# Minibinder mutations against a Hexamitinae fibroblast growth factor family protein

The target is a fibroblast growth factor family protein from Hexamitinae, or possibly one domain of it.

Target sequence: MIELANKVQIRLRSQRSKKYLRCNKQGGVDATAGKSPDSVFMVHRINANEFKLQSCENPTQWVACSADGVISENGKGGASCVFIIKHHERDIITLSPKHELDWHIGVDEFGRVLNAKDVPHSPQAAFIIELVNAQILL

Starting binder sequence: SRRKRRILRVILRFFKLVGVDDPELIELAQRYVGSGEASAKEQRFRLLQVGSIVYNEASPEQRAELKRELRAAR

Predicted structure:
């Protein structure tokens, strides 16, 4: 199992849209970004598989899932921002809110975020983790 | 391996220089070489994470020196 370290900076590339997850300027989340500053997240590790994702560009913005499955940027680092990372083949991960493990962060082919209730374990929920500035260390 | 140990020593030295004093990260990096249960892929990912954190905290001068030492350690 691959664990994320506290304070590591990552991007999450959607395998559906082929673009990067970000907190957008409309108070939401989408997977339409390139390798730009708005797609970098600071990882806040709670334990081996529980994490919060804070936008590095806009540190007040944290990825969250409401009780109704709405994925947004307005959880303020609270309990709604805690996600479980699950590892699959080919370095694919999925992200489930801690409060409902059958739900997943997911996007359509255009990078529009879906209600997490409607996203089973599927290609819409598939992401790859990319470490920021790790390529220079190779 | 000796190459992995050289790379790890460089990263740990810079870990102190940039002022990132996180015992959990230091322990994670040190286990990179000694973990019998972690796969080579997992060990590499752990090393890349610690190196990335150090690099992201480093000044431009420290980043340049880190790159030079990593190239020499390969």
């Amino acid at each position: 199992m691959i664990e994320l370290a506290n304070k590591v900076q990552i991007r999450l590339r959607s395998q559906r849209s082929k673009k990067y997850l970000r907190c957008n300027k409309q108070g939401g989340v989408d997977a339409t970004a390139g390798k730009s500053p708005d797609s970098v997240f600071m990882v806040h590790r709670i334990n081996a598989n529980e994490f919060k994702l804070q936008s590095c560009e806009n540190p007040t913005q944290w990825v969250a899932c409401s009780a109704d499955g709405v994925i947004s940027e307005n959880g303020k680092g609270g309990a709604s921002c805690v996600f479980i990372i699950k590892h699959h083949e080919r370095d694919i991960i999925t992200l489930s809110p801690k409060h409902e493990l059958d739900w997943h962060i997911g996007v359509d082919e255009f990078g529009r975020v879906l209600n997490a209730k409607d996203v089973p374990h599927s290609p819409q929920a598939a992401f790859i983790i990319e470490l920021v500035n790790a390529q220079i260390l190779l | 391996s000796r190459r992995k140990r050289r790379i790890l020593r460089v990263i740990l030295r810079f870990f102190k220089l940039v002022g990132v004093d996180d015992p959990e990260l230091i322990e994670l990096a040190q286990r990179y070489v000694g973990s019998g249960e972690a796969s080579a892929k997992e060990q590499r990912f752990r090393l890349l994470q610690v190196g990335s954190i150090v690099y992201n905290e480093a000044s431009p001068e420290q980043r340049a020196e880190l790159k030079r030492e990593l190239r020499a350690a390969r």

All structures and binding effects described here were computed, and none was measured.

## Helix 2 and the early turns of helix 3

L25I changed a leucine on binder helix 2 that only grazed target Ala5 and Asn6. With it in place, the target was predicted to be engaged about as well as by the starting design, which remained the current lead. Ile25 packed against target Asn6 and Lys7, but reshaping a hydrocarbon side chain beside these polar residues apparently offered little.

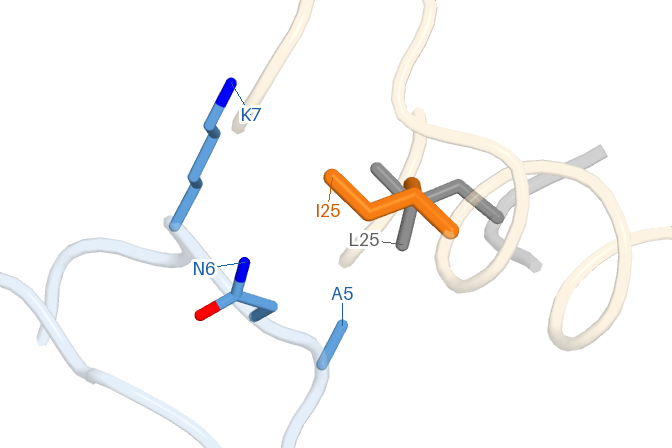
L25I near target Ala5, Asn6 and Lys7, with the old side chain gray, the new one orange and target residues blue. Each close-up shows one of several predicted models, with close polar atoms joined by dashes; the description keeps to bonds found in a majority of the models.

R44N and F45P were made together on binder helix 3, where Arg44 brushed target Leu138 and Phe45 packed against target Ile2, Leu4 and Leu131. Relative to the current lead, this variant was predicted to bind far worse, and it was dropped. No reliable bound arrangement emerged. Proline removes the aromatic ring and tends to break helices, making it the likelier cause, although neither mutation was tested alone.

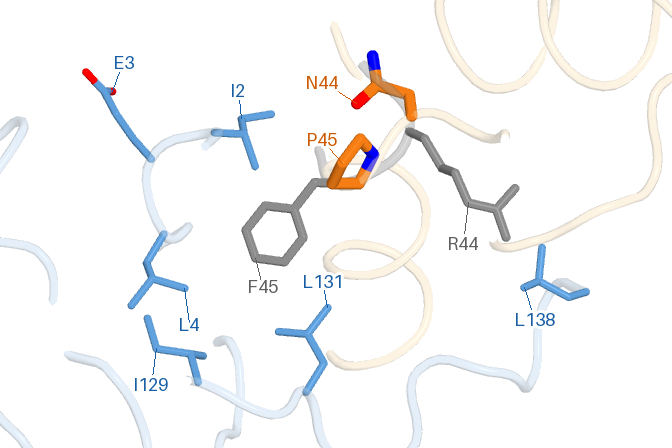
F45P and R44N, with target Ile2, Leu4, Leu131 and Leu138.

K41R replaced a helix 3 lysine that formed a salt bridge with target Asp91. Against the current lead, the variant roughly tied on predicted affinity and was not kept. Arg41 made the same bridge, suggesting that either positive side chain served. Binder Leu70 also picked up target Ile136, without evident benefit.

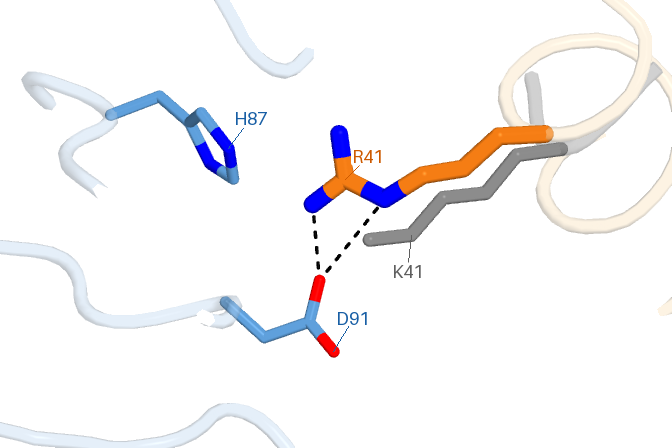
K41R beside target His87 and Asp91.

## The middle and far end of helix 3

G51D was paired with Y55M. Binder Gly51 had scarcely reached target Leu137, while Tyr55 lay against target Asn133 and Ile136. With both mutations in place, modelled binding was far weaker than for the current lead, which stood.

Asp51 packed on target Ala134, Gln135 and Leu137 and hydrogen-bonded to the Gln135 backbone, while Met55 touched only Gln135. Binder Leu47 gained target Leu138, but binder Ile53 and Arg74 lost their packing on target Lys7 and Leu138, respectively. A charge beside nonpolar residues, the missing ring, or both may have displaced the target's C-terminal segment.

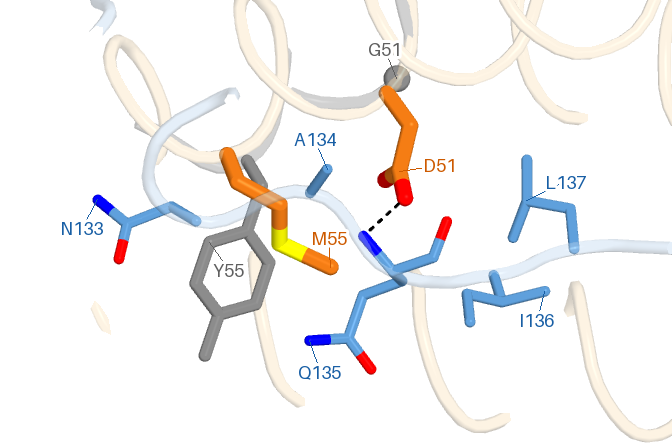
G51D and Y55M along target Asn133 through Leu137.

S52F altered a binder serine that hydrogen-bonded to the backbone of target Val132 and packed on target Ala134. Relative to the current lead, it was expected to bind far worse and was discarded. The complex could not be modelled with confidence. Serine sat close against the target's main chain, where there was probably no room for a phenyl ring.

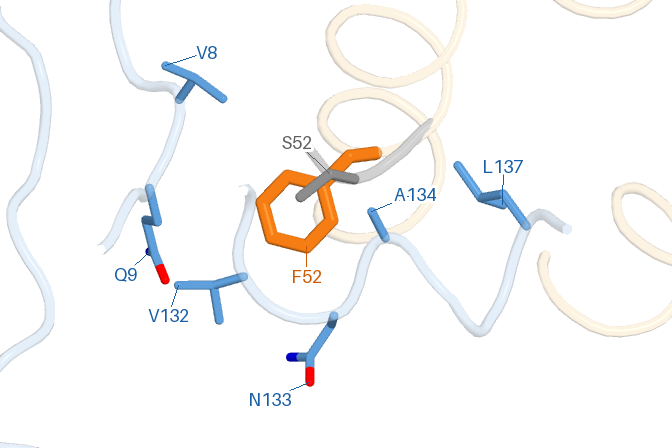
S52F among target Val8, Val132, Asn133 and Ala134.

Q49F replaced a binder glutamine that hydrogen-bonded to the backbone of target Glu3 and Ala5 while packing on target Leu4, Val8 and Leu131. Against the current lead, the variant lost heavily on predicted affinity and was set aside. Its placement on the target was uncertain. Phenylalanine might seem suited to those nonpolar neighbors, but it cannot make the amide's hydrogen bonds, and its ring may not have fitted.

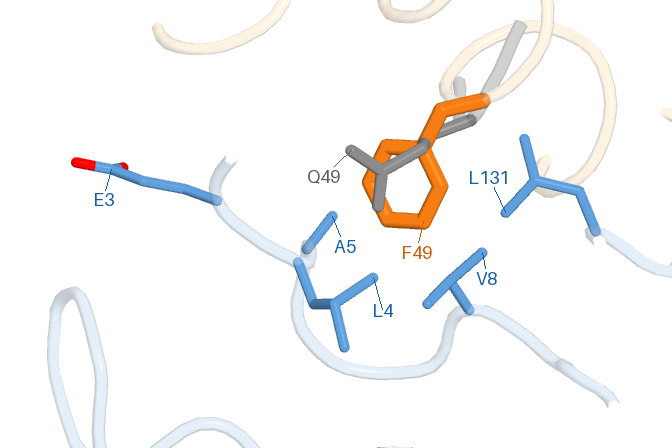
Q49F laid onto the earlier design's pose, with target Glu3, Leu4, Ala5, Val8 and Leu131.

S52N and Y55I changed the binder serine next to target Val132 and Ala134 and the tyrosine on target Asn133 and Ile136. With the pair in place, the target was predicted to be held far less well than by the current lead, so neither was kept.

Asn52 hydrogen-bonded to the backbone of target Gln9 and Val132 and packed on Val8 instead of Ala134. Ile55 touched target Asn133, Ile136 and Leu137, while binder Glu42 lost its hydrogen bond to target Met1. These contacts did not explain so large a loss. Crowding at position 52 or the poorer helix-forming tendency of both new residues may have contributed.

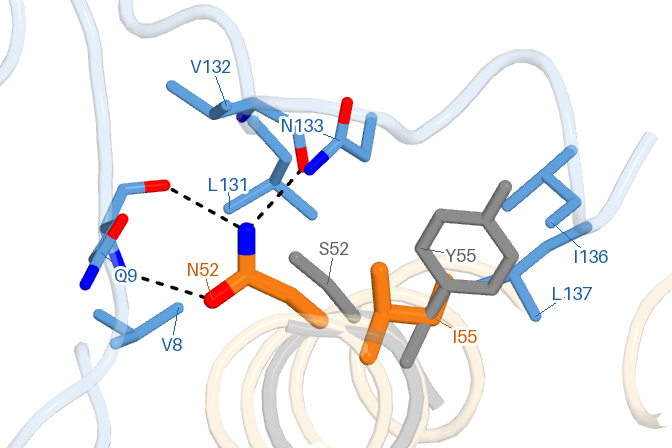
S52N and Y55I, with target Val8, Gln9, Val132, Asn133, Ile136 and Leu137.

## The edges of the interface

L25M was combined with N56L. Binder Leu25 lightly touched target Ala5 and Asn6, and Asn56, late in helix 3, packed on target Gln9 and hydrogen-bonded to target Asn133. Relative to the current lead, the variant was predicted to bind worse and went no further. Met25 made no lasting contact, and Leu56 kept the packing but lost the hydrogen bond. That loss was a plausible cause, though it was not isolated.

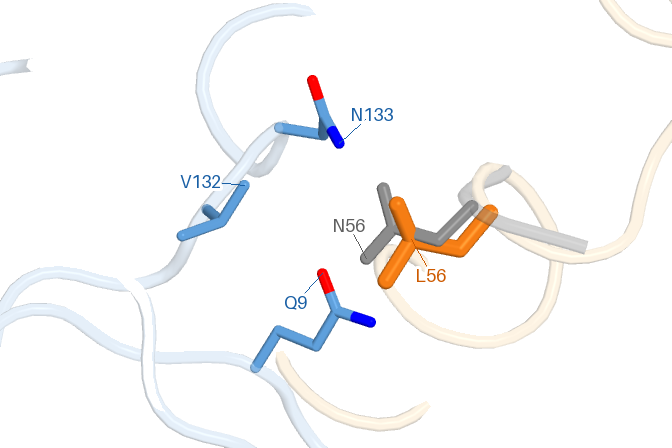
N56L near target Gln9, Val132 and Asn133.

E42W came with F45L. Binder Glu42 lay against target Met1 and hydrogen-bonded to its backbone, while Phe45 covered target Ile2, Leu4 and Leu131. Against the current lead, this variant lost on computed affinity and was dropped. Trp42 packed on Met1 and Ile2 without the hydrogen bond, and Leu45 reached only Ile2. Leucine was probably too short to span the patch, though the change at position 42 may also have cost something.

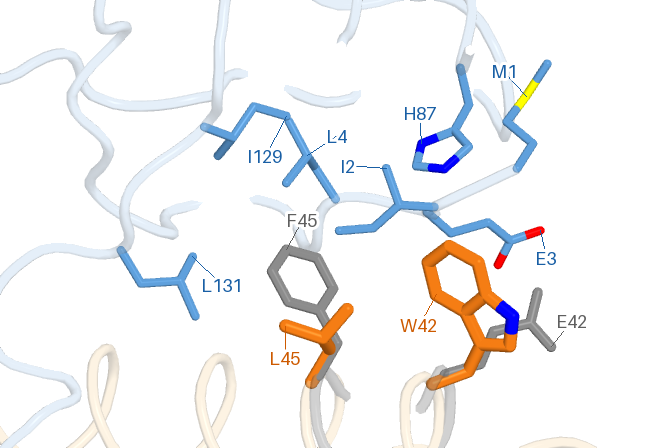
F45L and E42W, with target Met1, Ile2, Leu4 and Leu131.

L25N put an amide in place of the helix 2 leucine that skimmed target Ala5 and Asn6. With it in place, the target was predicted to be engaged better than by the current lead, and this variant took over that role. Asn25 hydrogen-bonded to the backbone of target Asn6. That bond, which leucine, isoleucine and methionine side chains could not supply, likely explained the gain.

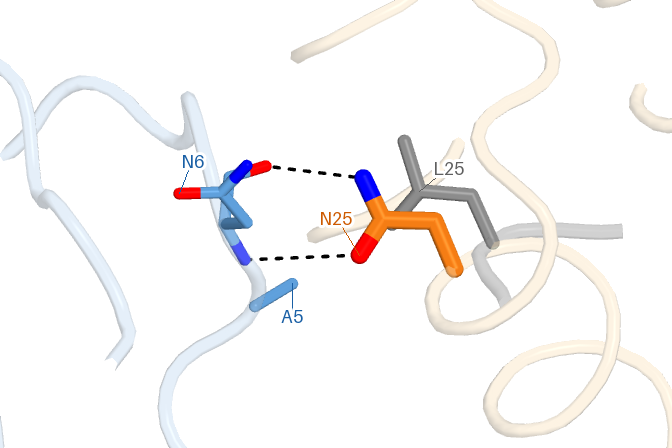
L25N beside target Ala5 and Asn6.

I53Y and R74Y were introduced together. Binder Ile53 packed on target Lys7 and Val8. In the current lead, the terminal Arg74 packed on target Leu138 and hydrogen-bonded to the backbone of Ile136 and Leu138. Relative to that lead, the variant was expected to bind worse and was not retained.

Tyr53 kept only Lys7, and Tyr74 made no stable contact. Binder Leu48 and Ser52 both lost target Ala134, although binder Lys67 gained target Ile136. Poorer packing at position 53 and a looser hold on the target's tail were both possible causes.

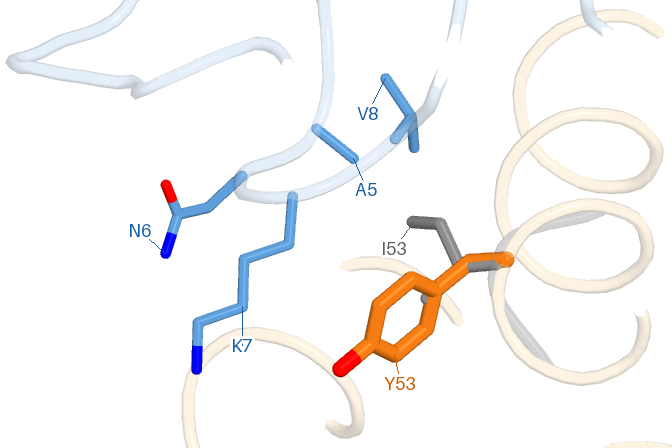
I53Y near target Lys7 and Val8.

## Helix 3 and the target's terminal segments

I7M changed a binder helix 1 residue with no persistent target contact, and the accompanying F45Y added a hydroxyl to the ring on target Ile2, Leu4 and Leu131. Against the current lead, the variant won on predicted affinity, and both mutations were carried forward.

Met7 stayed off the target, and Tyr45 packed on Ile2 and Leu131 but not Leu4. Binder Tyr55 and Lys67 gained target Leu137 and Ile136, respectively, while binder Leu48 lost Leu137 and Arg74 lost its bond to Ile136. These exchanges gave no clear reason for the gain, and neither mutation could be credited alone.

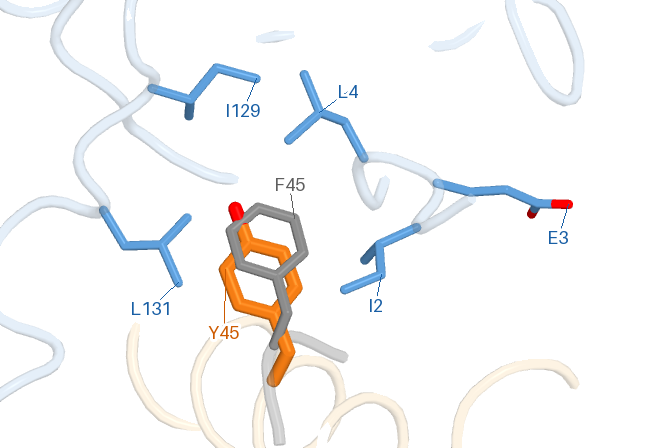
F45Y, with target Ile2, Leu4 and Leu131.

Q49A shortened the binder glutamine that bonded to the backbone of target Glu3 and Ala5 and packed on Leu4, Ala5, Val8 and Leu131. With alanine in place, the target was expected to be engaged far more weakly than by the current lead, which was kept. Ala49 touched only Leu131, and binder Leu48 lost target Ala134. Since a small replacement fared badly as well as a bulky one, glutamine's own reach and hydrogen bonds appeared to matter.

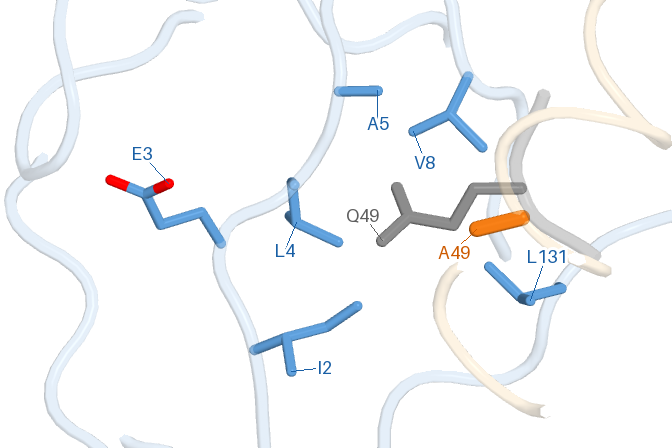
Q49A among target Glu3, Leu4, Ala5, Val8 and Leu131.

R46K and Q49R changed binder Arg46, which hydrogen-bonded to the backbone of target Glu3, and Gln49, which bonded to that of Glu3 and Ala5. Relative to the current lead, the variant was predicted to bind far worse and was discarded. No dependable pose was found. Arginine at position 49 would bring a longer, charged group among nonpolar residues and could not accept a hydrogen bond. The other results at this position made it the main suspect, though R46K was not tested separately.

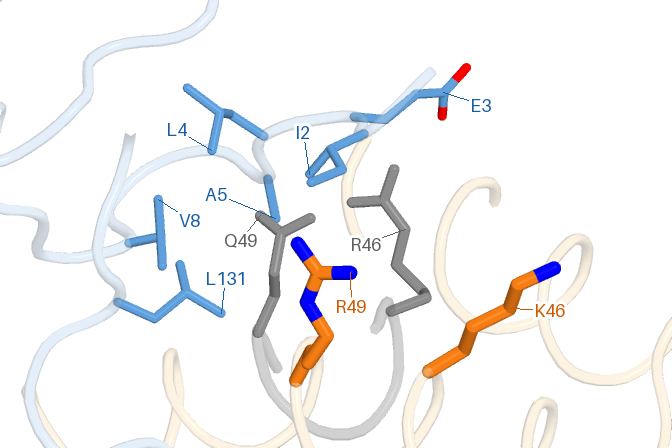
Q49R and R46K, with target Glu3, Leu4, Ala5, Val8 and Leu131.

A40E and R46M altered binder Ala40, which had no regular target contact, and Arg46, with its bond to the backbone of target Glu3. Against the current lead, the variant came out ahead on modelled affinity and replaced it.

Glu40 remained clear of the target. Met46 gave up the hydrogen bond and packed on target Ile2, while binder Leu28 and Tyr32 on helix 2 gained packing on target Glu3. Methionine may have let the target's N-terminal segment settle between the helices, but an indirect contribution from Glu40 could not be excluded.

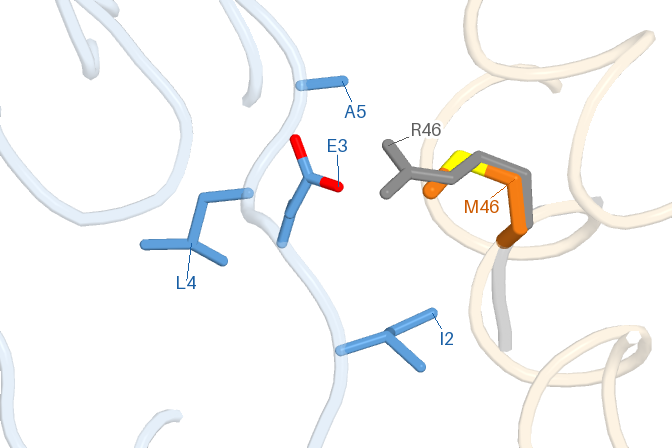
R46M beside target Ile2, Glu3, Leu4 and Ala5.

R2P on binder helix 1 and V50L on helix 3 replaced residues that made no sustained contact with the target. With both in place, predicted binding was about level with the current lead, and neither was adopted. Pro2 stayed away from the target, Leu50 just reached target Ala5, and binder Leu28 gained target Arg45. These changes were presumably too peripheral to matter.

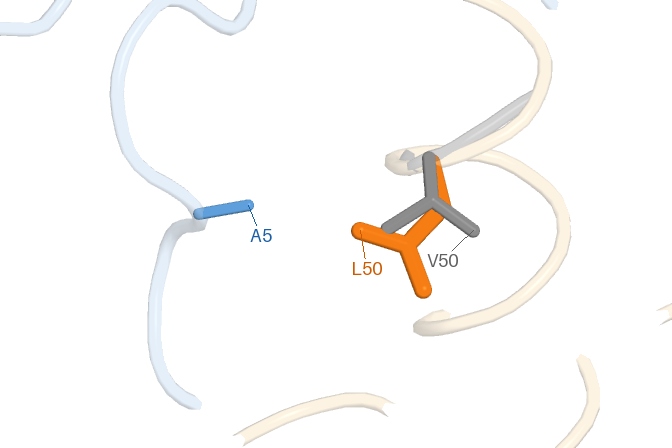
V50L near target Ala5.

Y45D and S52W replaced binder Tyr45, on target Ile2 and Leu131, and Ser52, on target Ala134. Relative to the current lead, this variant was expected to bind far worse and was set aside.

Asp45 kept only Ile2. Trp52 packed on target Asn133 and Leu137 and hydrogen-bonded to the Asn133 backbone. Binder Asn25 gained target Ala5, but the Lys41 salt bridge to target Asp91 disappeared, as did the packing of binder Arg44 on target Leu138 and binder Tyr55 on target Asn133. A charge on the nonpolar patch, bulk at position 52, or both probably shifted helix 3.

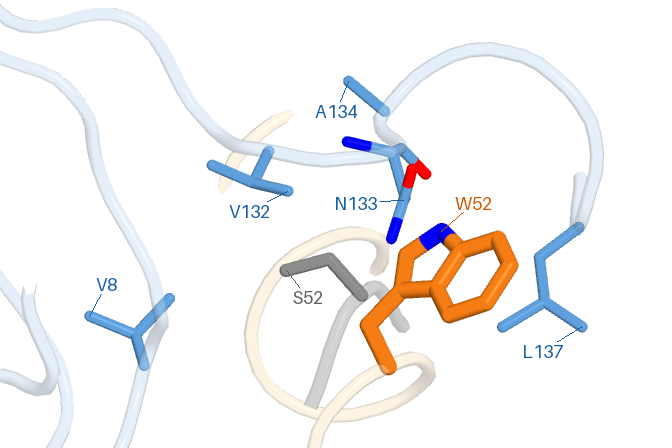
S52W among target Val132, Asn133, Ala134 and Leu137.

## What this target wants from a binder

The best design carried I7M, L25N, A40E, F45Y and R46M. It was predicted to bind far better than the starting design, with a confidently modelled interface.

Final binder sequence: SRRKRRMLRVILRFFKLVGVDDPENIELAQRYVGSGEASEKEQRYMLLQVGSIVYNEASPEQRAELKRELRAAR

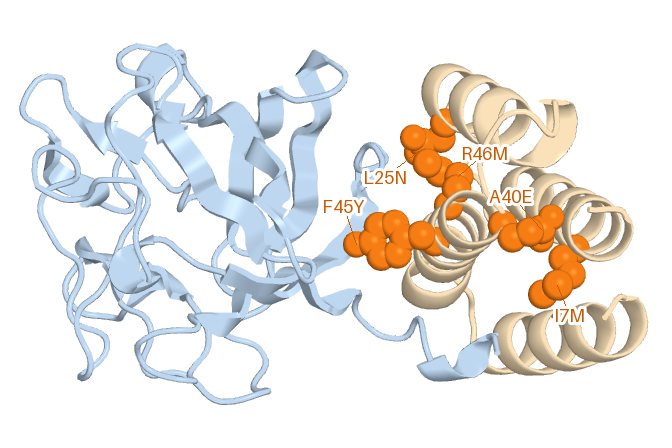
The final complex, with the target pale blue, the binder pale orange and side chains that differ from the start shown as orange spheres.

The predictions favor an interface centered on binder helix 3, holding both ends of the target chain. They favor glutamine at position 49, bonded to the backbone of target Glu3 and Ala5, and a small residue such as serine at 52, against target Ala134. Position 45 appears to need an aromatic ring spanning target Ile2 and Leu131. Lysine or arginine at 41 can pair with target Asp91.

At the edge, the clearest predicted gain from a single mutation came from asparagine at 25, bonded to the backbone of target Asn6. Methionine at 46 suited target Ile2, though it was tested only alongside A40E. The predictions also support keeping binder Ile53, Tyr55, Asn56 and Arg74, with the caveat that each was changed only in a pair.

They argue against replacing Gln49, enlarging Ser52, putting proline, aspartate or a shorter aliphatic side chain at 45, and possibly placing a charge at 51. New contacts alone were a poor guide, since several variants gained them and were still predicted to bind far worse.